Scientist: The target is a HEAT repeat domain-containing protein from Hyphomicrobiales, possibly just one domain of it: MYIEKDALVGRCEPVSARVVRAAHLARQCVDQHQPDQVRAQAEAALTLLLDDPSPKVRMAMADVLSTSVHSPLHIVTALVADQPEVAGYILARSTLLNDADLIDRVAYGAPTMQVLIAARPHVSFAVSAAIAELGSNDAVD

The starting design is a 65-residue minibinder: MSASQEWRVRFYPVYRRARRLVLETGAGTDEEIARLIRRRIGPEVPLSDEEIRELVRWLLFALSL

The two are predicted to dock like this:
């Protein structure tokens, strides 16, 4: 076995170092000036970091990935399903989620998720209608 | 989204389970990993031979880091 369990879970380093590394890998992953191999390696490392026990590490990558159209969709999809502090970056900012995903979260999500979706700089008519009809009073505020 | 991105969204949960099994068992070759997926995940998740080969490729790349 050539893989250490700790390396895949990321428990060997302090949280602050893992936060810095997660943000750096996220920037490399979405930077179209990077060689394909560098981006693929960053993507693979970020995929492992989805299992990092610290929400601060997952928040760091979500923050960077939330603003790029080049973010890997499987990572964004996992982050939006994460706890509110992590998912909030994706829900408030990412253009990679389709209307069906956003409408589901308005319809069935916690009130904090609905407020984040309503605060997006731009929402489609379909999402706006869902907020008005299905959302909680907090989201409408 | 590209076909590759759609595939990874669909199969990430299987990939994650397979990765955990590899870590637990010490499987290190493509044949060992494929057999592990068929035996431990296959009963719950129908997987074609092509899907298994692609999962093994994805896992081996991740394991090389």
């Amino acid at each position: 076995m050539y893989i250490e369990k700790d390396a895949l879970v990321g428990r060997c380093e302090p949280v602050s170092a893992r936060v810095v590394r997660a943000a750096h890998l996220a920037r490399q992953c979405v930077d179209q000036h990077q060689p394909d191999q560098v981006r693929a390696q960053a993507e693979a490392a970020l995929t492992l970091l989805l299992d990092d026990p610290s929400p601060k590490v997952r928040m760091a990558m979500a923050d960077v990935l939330s603003t790029s159209v080049h973010s890997p969709l499987h990572i964004v999809t996992a982050l939006v399903a994460d706890q509110p502090e992590v998912a909030g970056y994706i829900l408030a900012r990412s253009t990679l989620l389709n209307d069906a995903d956003l409408i589901d979260r308005v319809a069935y999500g916690a009130p904090t998720m609905q407020v984040l979706i309503a605060a997006r700089p731009h929402v489609s008519f379909a999402v706006s209608a869902a907020i008005a009809e299905l959302g909680s009073n907090d989201a409408v505020d | 989204m590209s076909a590759s991105q759609e595939w990874r969204v669909r199969f990430y949960p299987v990939y994650r389970r397979a990765r955990r099994l590899v870590l637990e068992t010490g499987a290190g070759t493509d044949e060992e990993i494929a057999r592990l997926i068929r035996r431990r995940i296959g009963p719950e998740v129908p997987l074609s031979d092509e899907e298994i080969r692609e999962l093994v490729r994805w896992l081996l790349f991740a394991l090389s880091l």

Where does it sit?

Colleague: On a mostly helical surface. The binder's first helix runs from target L73 and H74 past T47 and L48 to L8, with salt bridges to target E43 and D51. Its third helix and tail reach target A40, Q41, A44 and A45. All structures and binding outcomes here are computer predictions, judged by how a model scores the interface, and none is measured.

Scientist: What happens with R8L and L23W?

Colleague: That variant is predicted to bind far worse, and the model cannot place it reliably. Binder R8 forms a salt bridge with target E43, which leucine cannot do, while tryptophan may crowd the spot where binder L23 meets target L8. Either could be responsible.

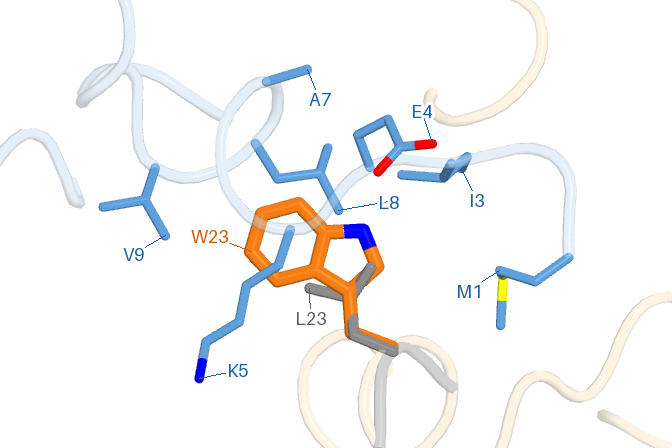
L23W near target I3, L8 and V9, overlaid on the parent's pose, with the old side chain gray, the new one orange and target residues blue. Throughout, dashed lines are the polar contacts of just the one model drawn; the text counts only contacts that most of the models share.

Scientist: And Q5S with V9R?

Colleague: Predicted binding is greatly reduced, with no dependable pose. In the parent, both residues touch target L73, and V9 also meets H74. Serine shortens one side chain and arginine brings a long, charged one to a largely nonpolar contact, so both plausibly cost packing.

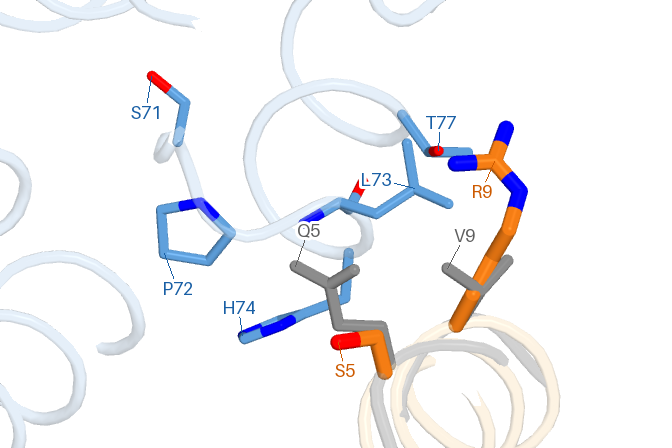
V9R and Q5S near target L73 and H74, overlaid on the parent's pose.

Scientist: What about R8K, G42S and L65T together?

Colleague: They are predicted to strengthen binding, and this variant becomes the parent. Lysine keeps the salt bridge to target E43 and the contact with H74. Position 42, in the second helix, stays off the interface. At the tail, threonine holds target Q41 but gives up leucine's contacts with A44 and A45. These contacts don't explain the gain.

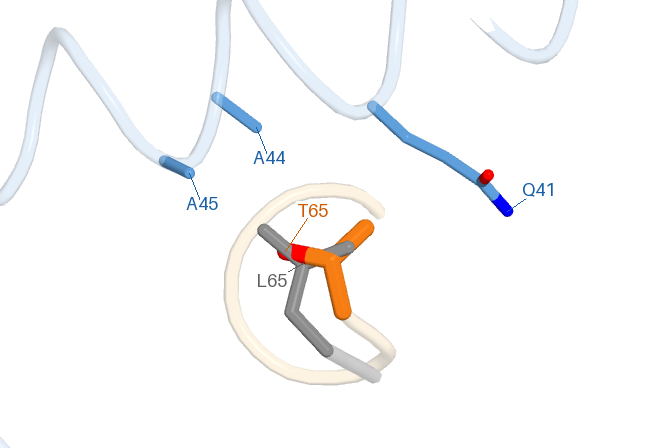
L65T beside target Q41, A44 and A45.

Scientist: Suppose we add Y12S and A27S.

Colleague: That is expected to hurt badly, and the pose becomes uncertain. Binder Y12 spreads its ring across target T47, L50 and H74, an area serine cannot cover. Since loop residue A27 has no lasting target contact, the lost ring is the likelier cause, though it isn't isolated.

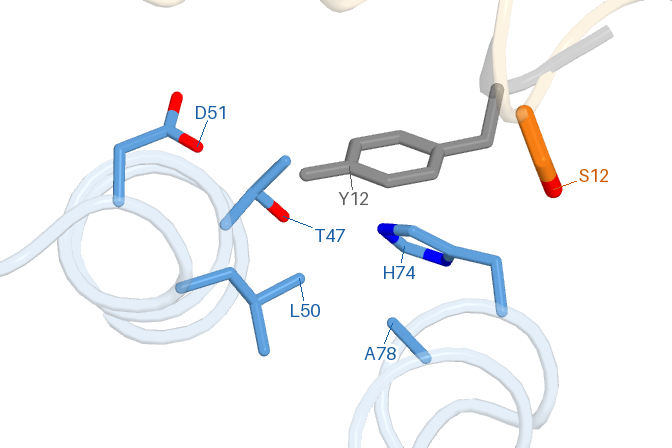
Y12S near target T47, L50 and H74, overlaid on the parent's pose.

Scientist: How do F61L and A62G fare, in the third helix?

Colleague: Predicted binding is improved, so both are carried forward. Leucine keeps phenylalanine's contacts with target A40, Q41 and A44, while glycine grazes A44, as alanine does, plus A45 and L48. The pose shifts: binder W58 gains target T47 and binder L63 gains L48, although binder T65 leaves Q41. Smaller side chains may let this helix settle more favorably.

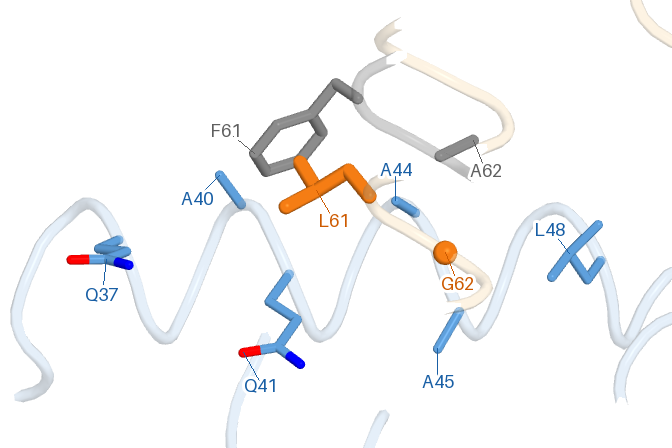
F61L and A62G facing target A40, Q41, A44 and L48.

Scientist: What does R39S do?

Colleague: Predicted binding is essentially unchanged, and the parent stays. Neither side chain at this second-helix position holds onto the target. Binder R16 loses its packing against target D51, apparently at little cost.

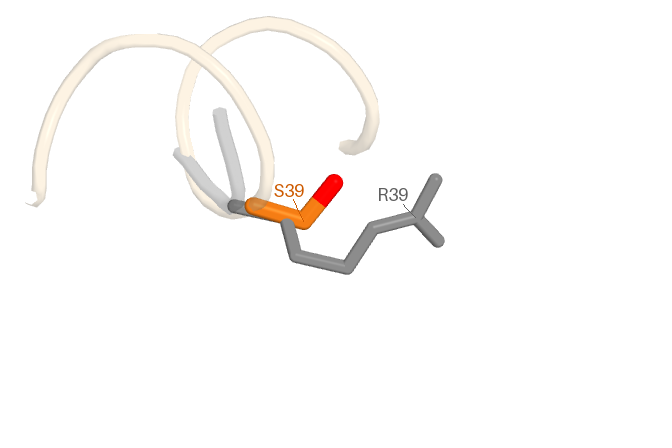
R39S, with no target residue close enough to draw.

Scientist: And I33M, in the same helix?

Colleague: It is predicted to bind worse. Isoleucine brushes target I3, and methionine loses that touch, though binder T65 regains target Q41. The branched side chain may support this corner better, but so faint a contact is thin evidence.

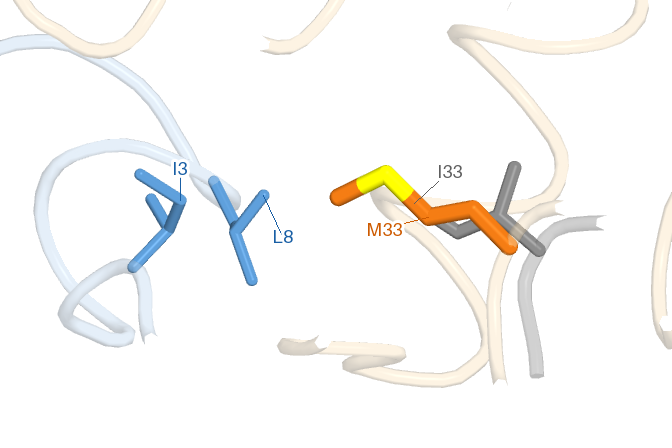
I33M near target I3 and L8.

Scientist: What about T29I, in the preceding loop?

Colleague: That variant is inferior by the score. Threonine lightly touches target M1, whereas isoleucine finds no stable partner. A polar residue might suit this loop better, but the contacts say little about why.

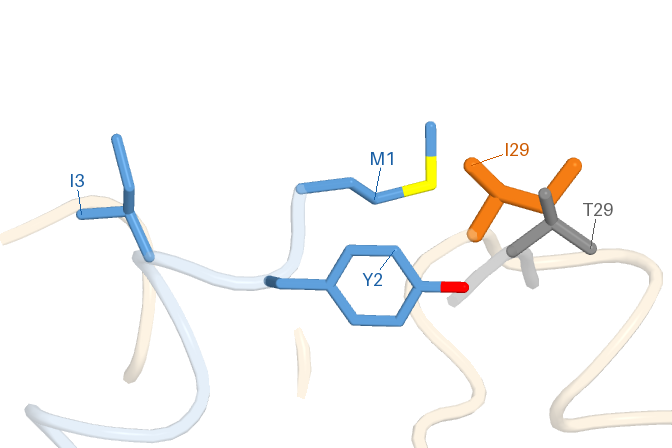
T29I near target M1, Y2 and I3.

Scientist: Take Y15N, R16K and W58Y together.

Colleague: They are predicted to weaken binding sharply, leaving no trustworthy pose. In the parent, Y15 rests on target T47, R16 pairs with D51, and W58 covers T47 and H74. Lysine preserves the charge but has less reach, and the other changes shrink nonpolar surface. Their effects can't be separated.

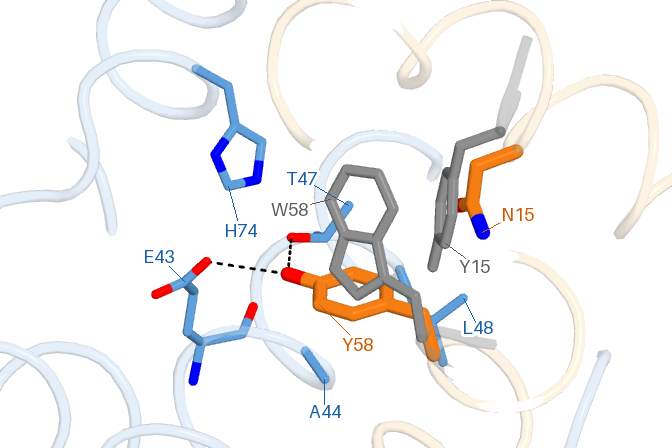
W58Y and Y15N near target T47, L48 and H74.

Scientist: How about R16N, V22L and I33L?

Colleague: Predicted binding falls steeply, and again no pose is convincing. Asparagine cannot replace the salt bridge from binder R16 to target D51. The leucines reshape the contact of V22 with target L8 and the light touch of I33 on target I3. The lost charge is a reasonable suspect, but not the only one.

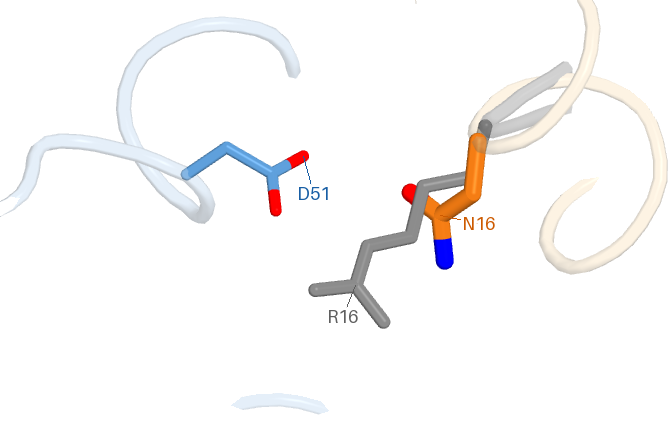
R16N near target D51, overlaid on the parent's pose.

Scientist: What comes of Y15F with L63K?

Colleague: The pair is expected to hurt. Phenylalanine keeps target T47 and adds L48, and binder R19 gains a salt bridge to D51. But binder L63 nestles among target I3, A7, L8 and L48, whereas lysine only skims L48. Vacating that hydrophobic patch probably outweighs the gains.

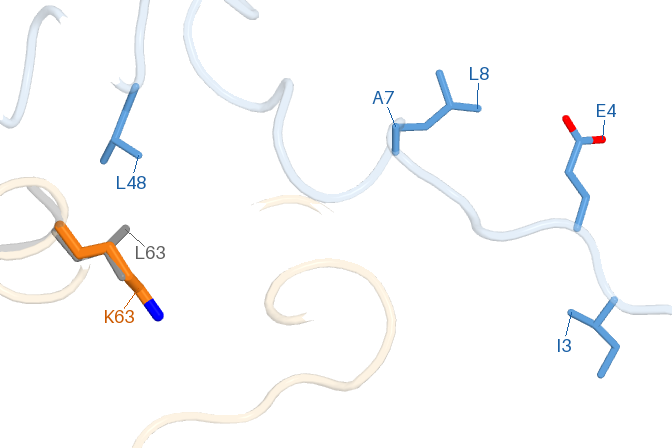
L63K near target I3, A7, L8 and L48.

Scientist: And G28W, L61F and G62L?

Colleague: The variant is predicted to bind much worse. Binder G28 makes a backbone-to-backbone hydrogen bond with target I3, which disappears with tryptophan. F61 keeps only target A44, and L62 presses on A44 and T47. The pose moves, pulling binder Y15 off target T47 and binder R19 off L48, despite new contacts at the tail. Added bulk may be displacing the binder.

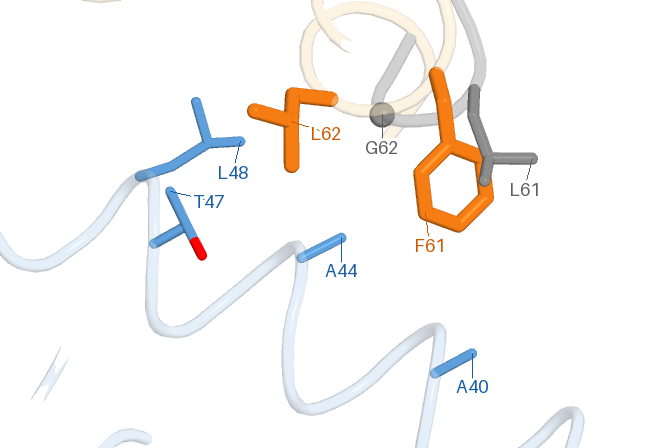
L61F and G62L near target A40, A44 and T47, with the parent overlaid on the variant's pose.

Scientist: What does L63Q do alone?

Colleague: It is far inferior by the score. Glutamine loses target I3, A7 and L8 and only grazes L48. With nothing else changed, this is good evidence that the patch favors a hydrophobic side chain at binder position 63.

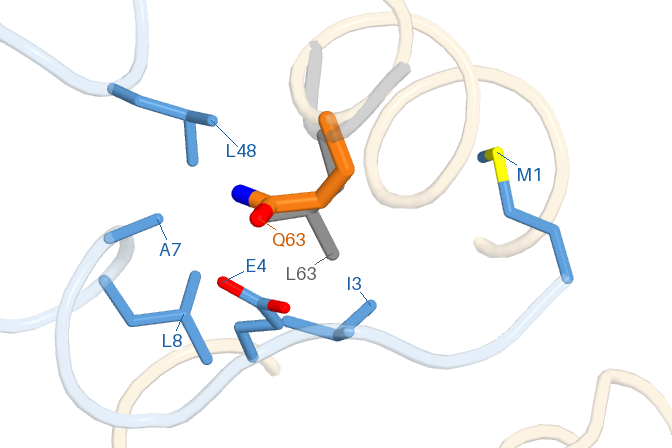
L63Q near target I3, A7, L8 and L48.

Scientist: And Y15F alone?

Colleague: It is predicted to bind better and becomes the parent. The ring now lies against target L48 as well as T47, and binder T65 recovers target Q41. Dropping the hydroxyl likely suits this nonpolar surface. It also points to L63K as the liability in the earlier pair.

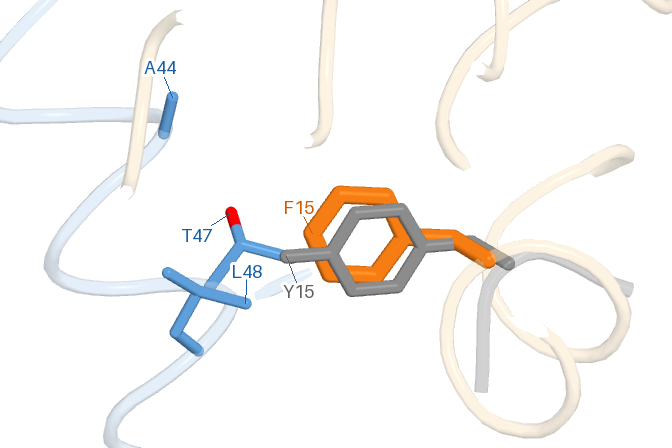
Y15F beside target A44, T47 and L48.

Scientist: What if we make K8R and F15Y?

Colleague: Predicted binding is reduced. Arginine keeps the salt bridge to target E43 but loses lysine's packing against it, and tyrosine gives up target L48. Binder M1 and T65 also lose contacts, while binder S64 gains a hydrogen bond to target Q41. Undoing Y15F could be explanation enough, so arginine's share is unclear.

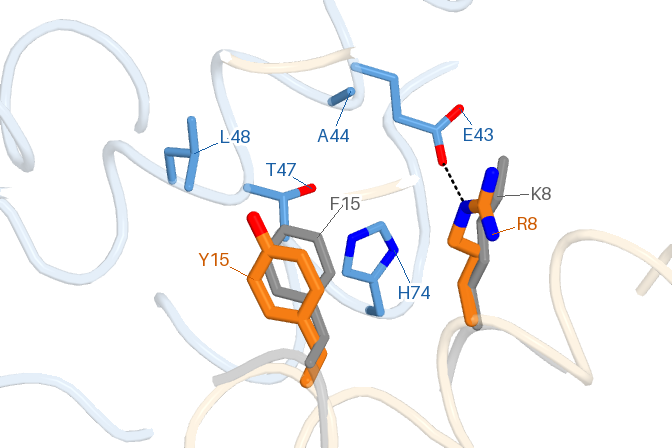
K8R and F15Y near target E43, T47, L48 and H74.

Scientist: How do L61A, G62F and L63N compare?

Colleague: Together they are predicted to weaken binding. Alanine loses target A40, Q41 and A44. Phenylalanine reaches target L8, A44, T47 and L48, while asparagine leaves A7, L8 and L48 and hydrogen-bonds to the backbone of target Y2 and E4. Binder F15 also loses target L48. The new ring may partly fill in for L63, but apparently the new contacts don't repay the losses.

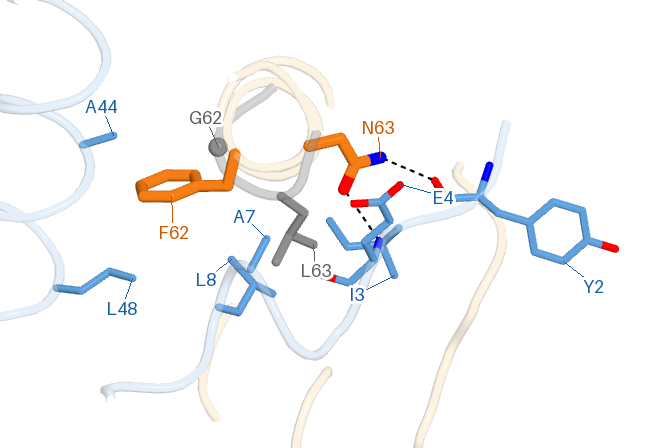
L63N and G62F near target Y2, E4, L8 and L48, with the parent overlaid on the variant's pose.

Scientist: What about M1N, R19L and L23I?

Colleague: Those are expected to hurt a great deal. Binder position 1 lets go of target L73. R19 hydrogen-bonds to the backbone of target L8 and lies against L48 and D51, whereas leucine retains only L48. Isoleucine at 23 keeps target V9 but loses L8. Binder R20 picks up a salt bridge to D51, seemingly too little to offset these scattered losses.

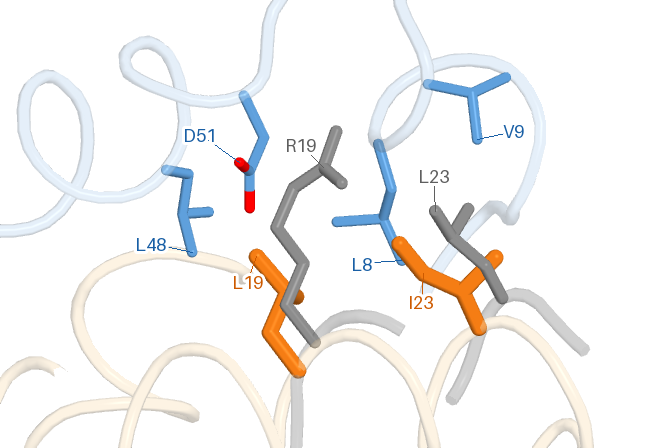
R19L and L23I near target L8, V9, L48 and D51.

Scientist: And F15L?

Colleague: It is predicted to bind far worse, with no reliable placement on the target. Leucine is hydrophobic too, so the broad, flat ring probably matters for covering target T47 and L48.

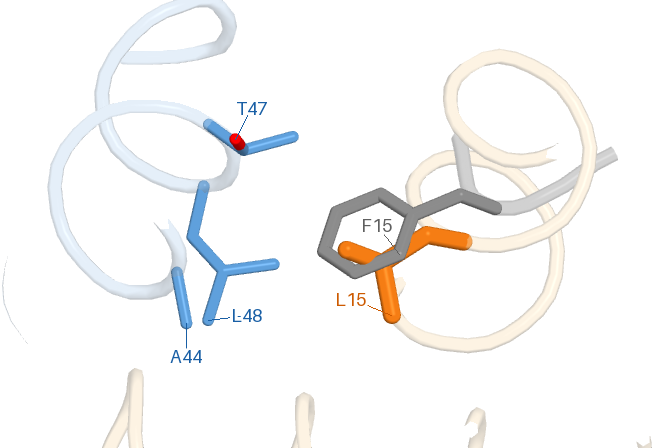
F15L near target A44, T47 and L48.

Scientist: Which design is best overall?

Colleague: The one carrying R8K, Y15F, G42S, F61L, A62G and L65T: MSASQEWKVRFYPVFRRARRLVLETGAGTDEEIARLIRRRISPEVPLSDEEIRELVRWLLLGLST

It is predicted to bind far better than the starting design, and its interface is modelled with confidence.

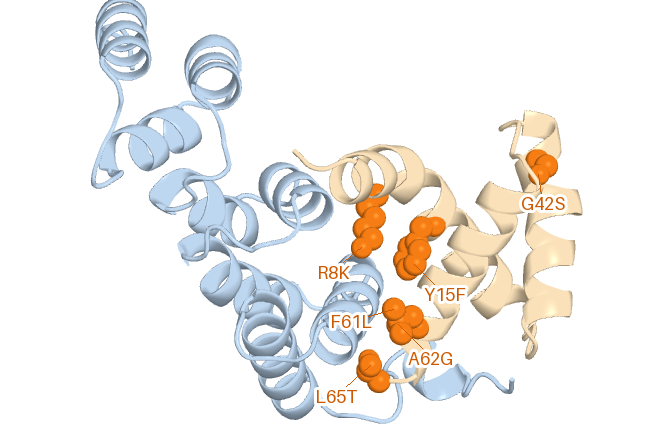
The final complex, with the target pale blue, the binder pale orange and side chains that differ from the start as orange spheres.

Scientist: So what does this target want from a binder?

Colleague: The predictions favor nonpolar packing flanked by positive charges. The clearest preferences are phenylalanine at binder position 15, over target T47 and L48, and leucine at 63, against target I3, A7, L8 and L48. Isoleucine at 33 and threonine at 29 also beat the alternatives tried, for less obvious reasons.

Other positions are supported only by grouped changes. On the binder, the predictions favor aromatic Y12 and W58 around target T47 and H74, aliphatic V9 by target L73, and V22 and L23 by target L8. Binder K8 pairs with target E43, R16 and R19 attend target D51, and G28 bonds to the backbone of target I3. Binder L61 with G62 suits the alanine-rich face around target A44.

They disfavor polar or charged residues at 63, losing the ring at 15, and combinations that strip out the positive charges or add bulk at 28, 61 and 62.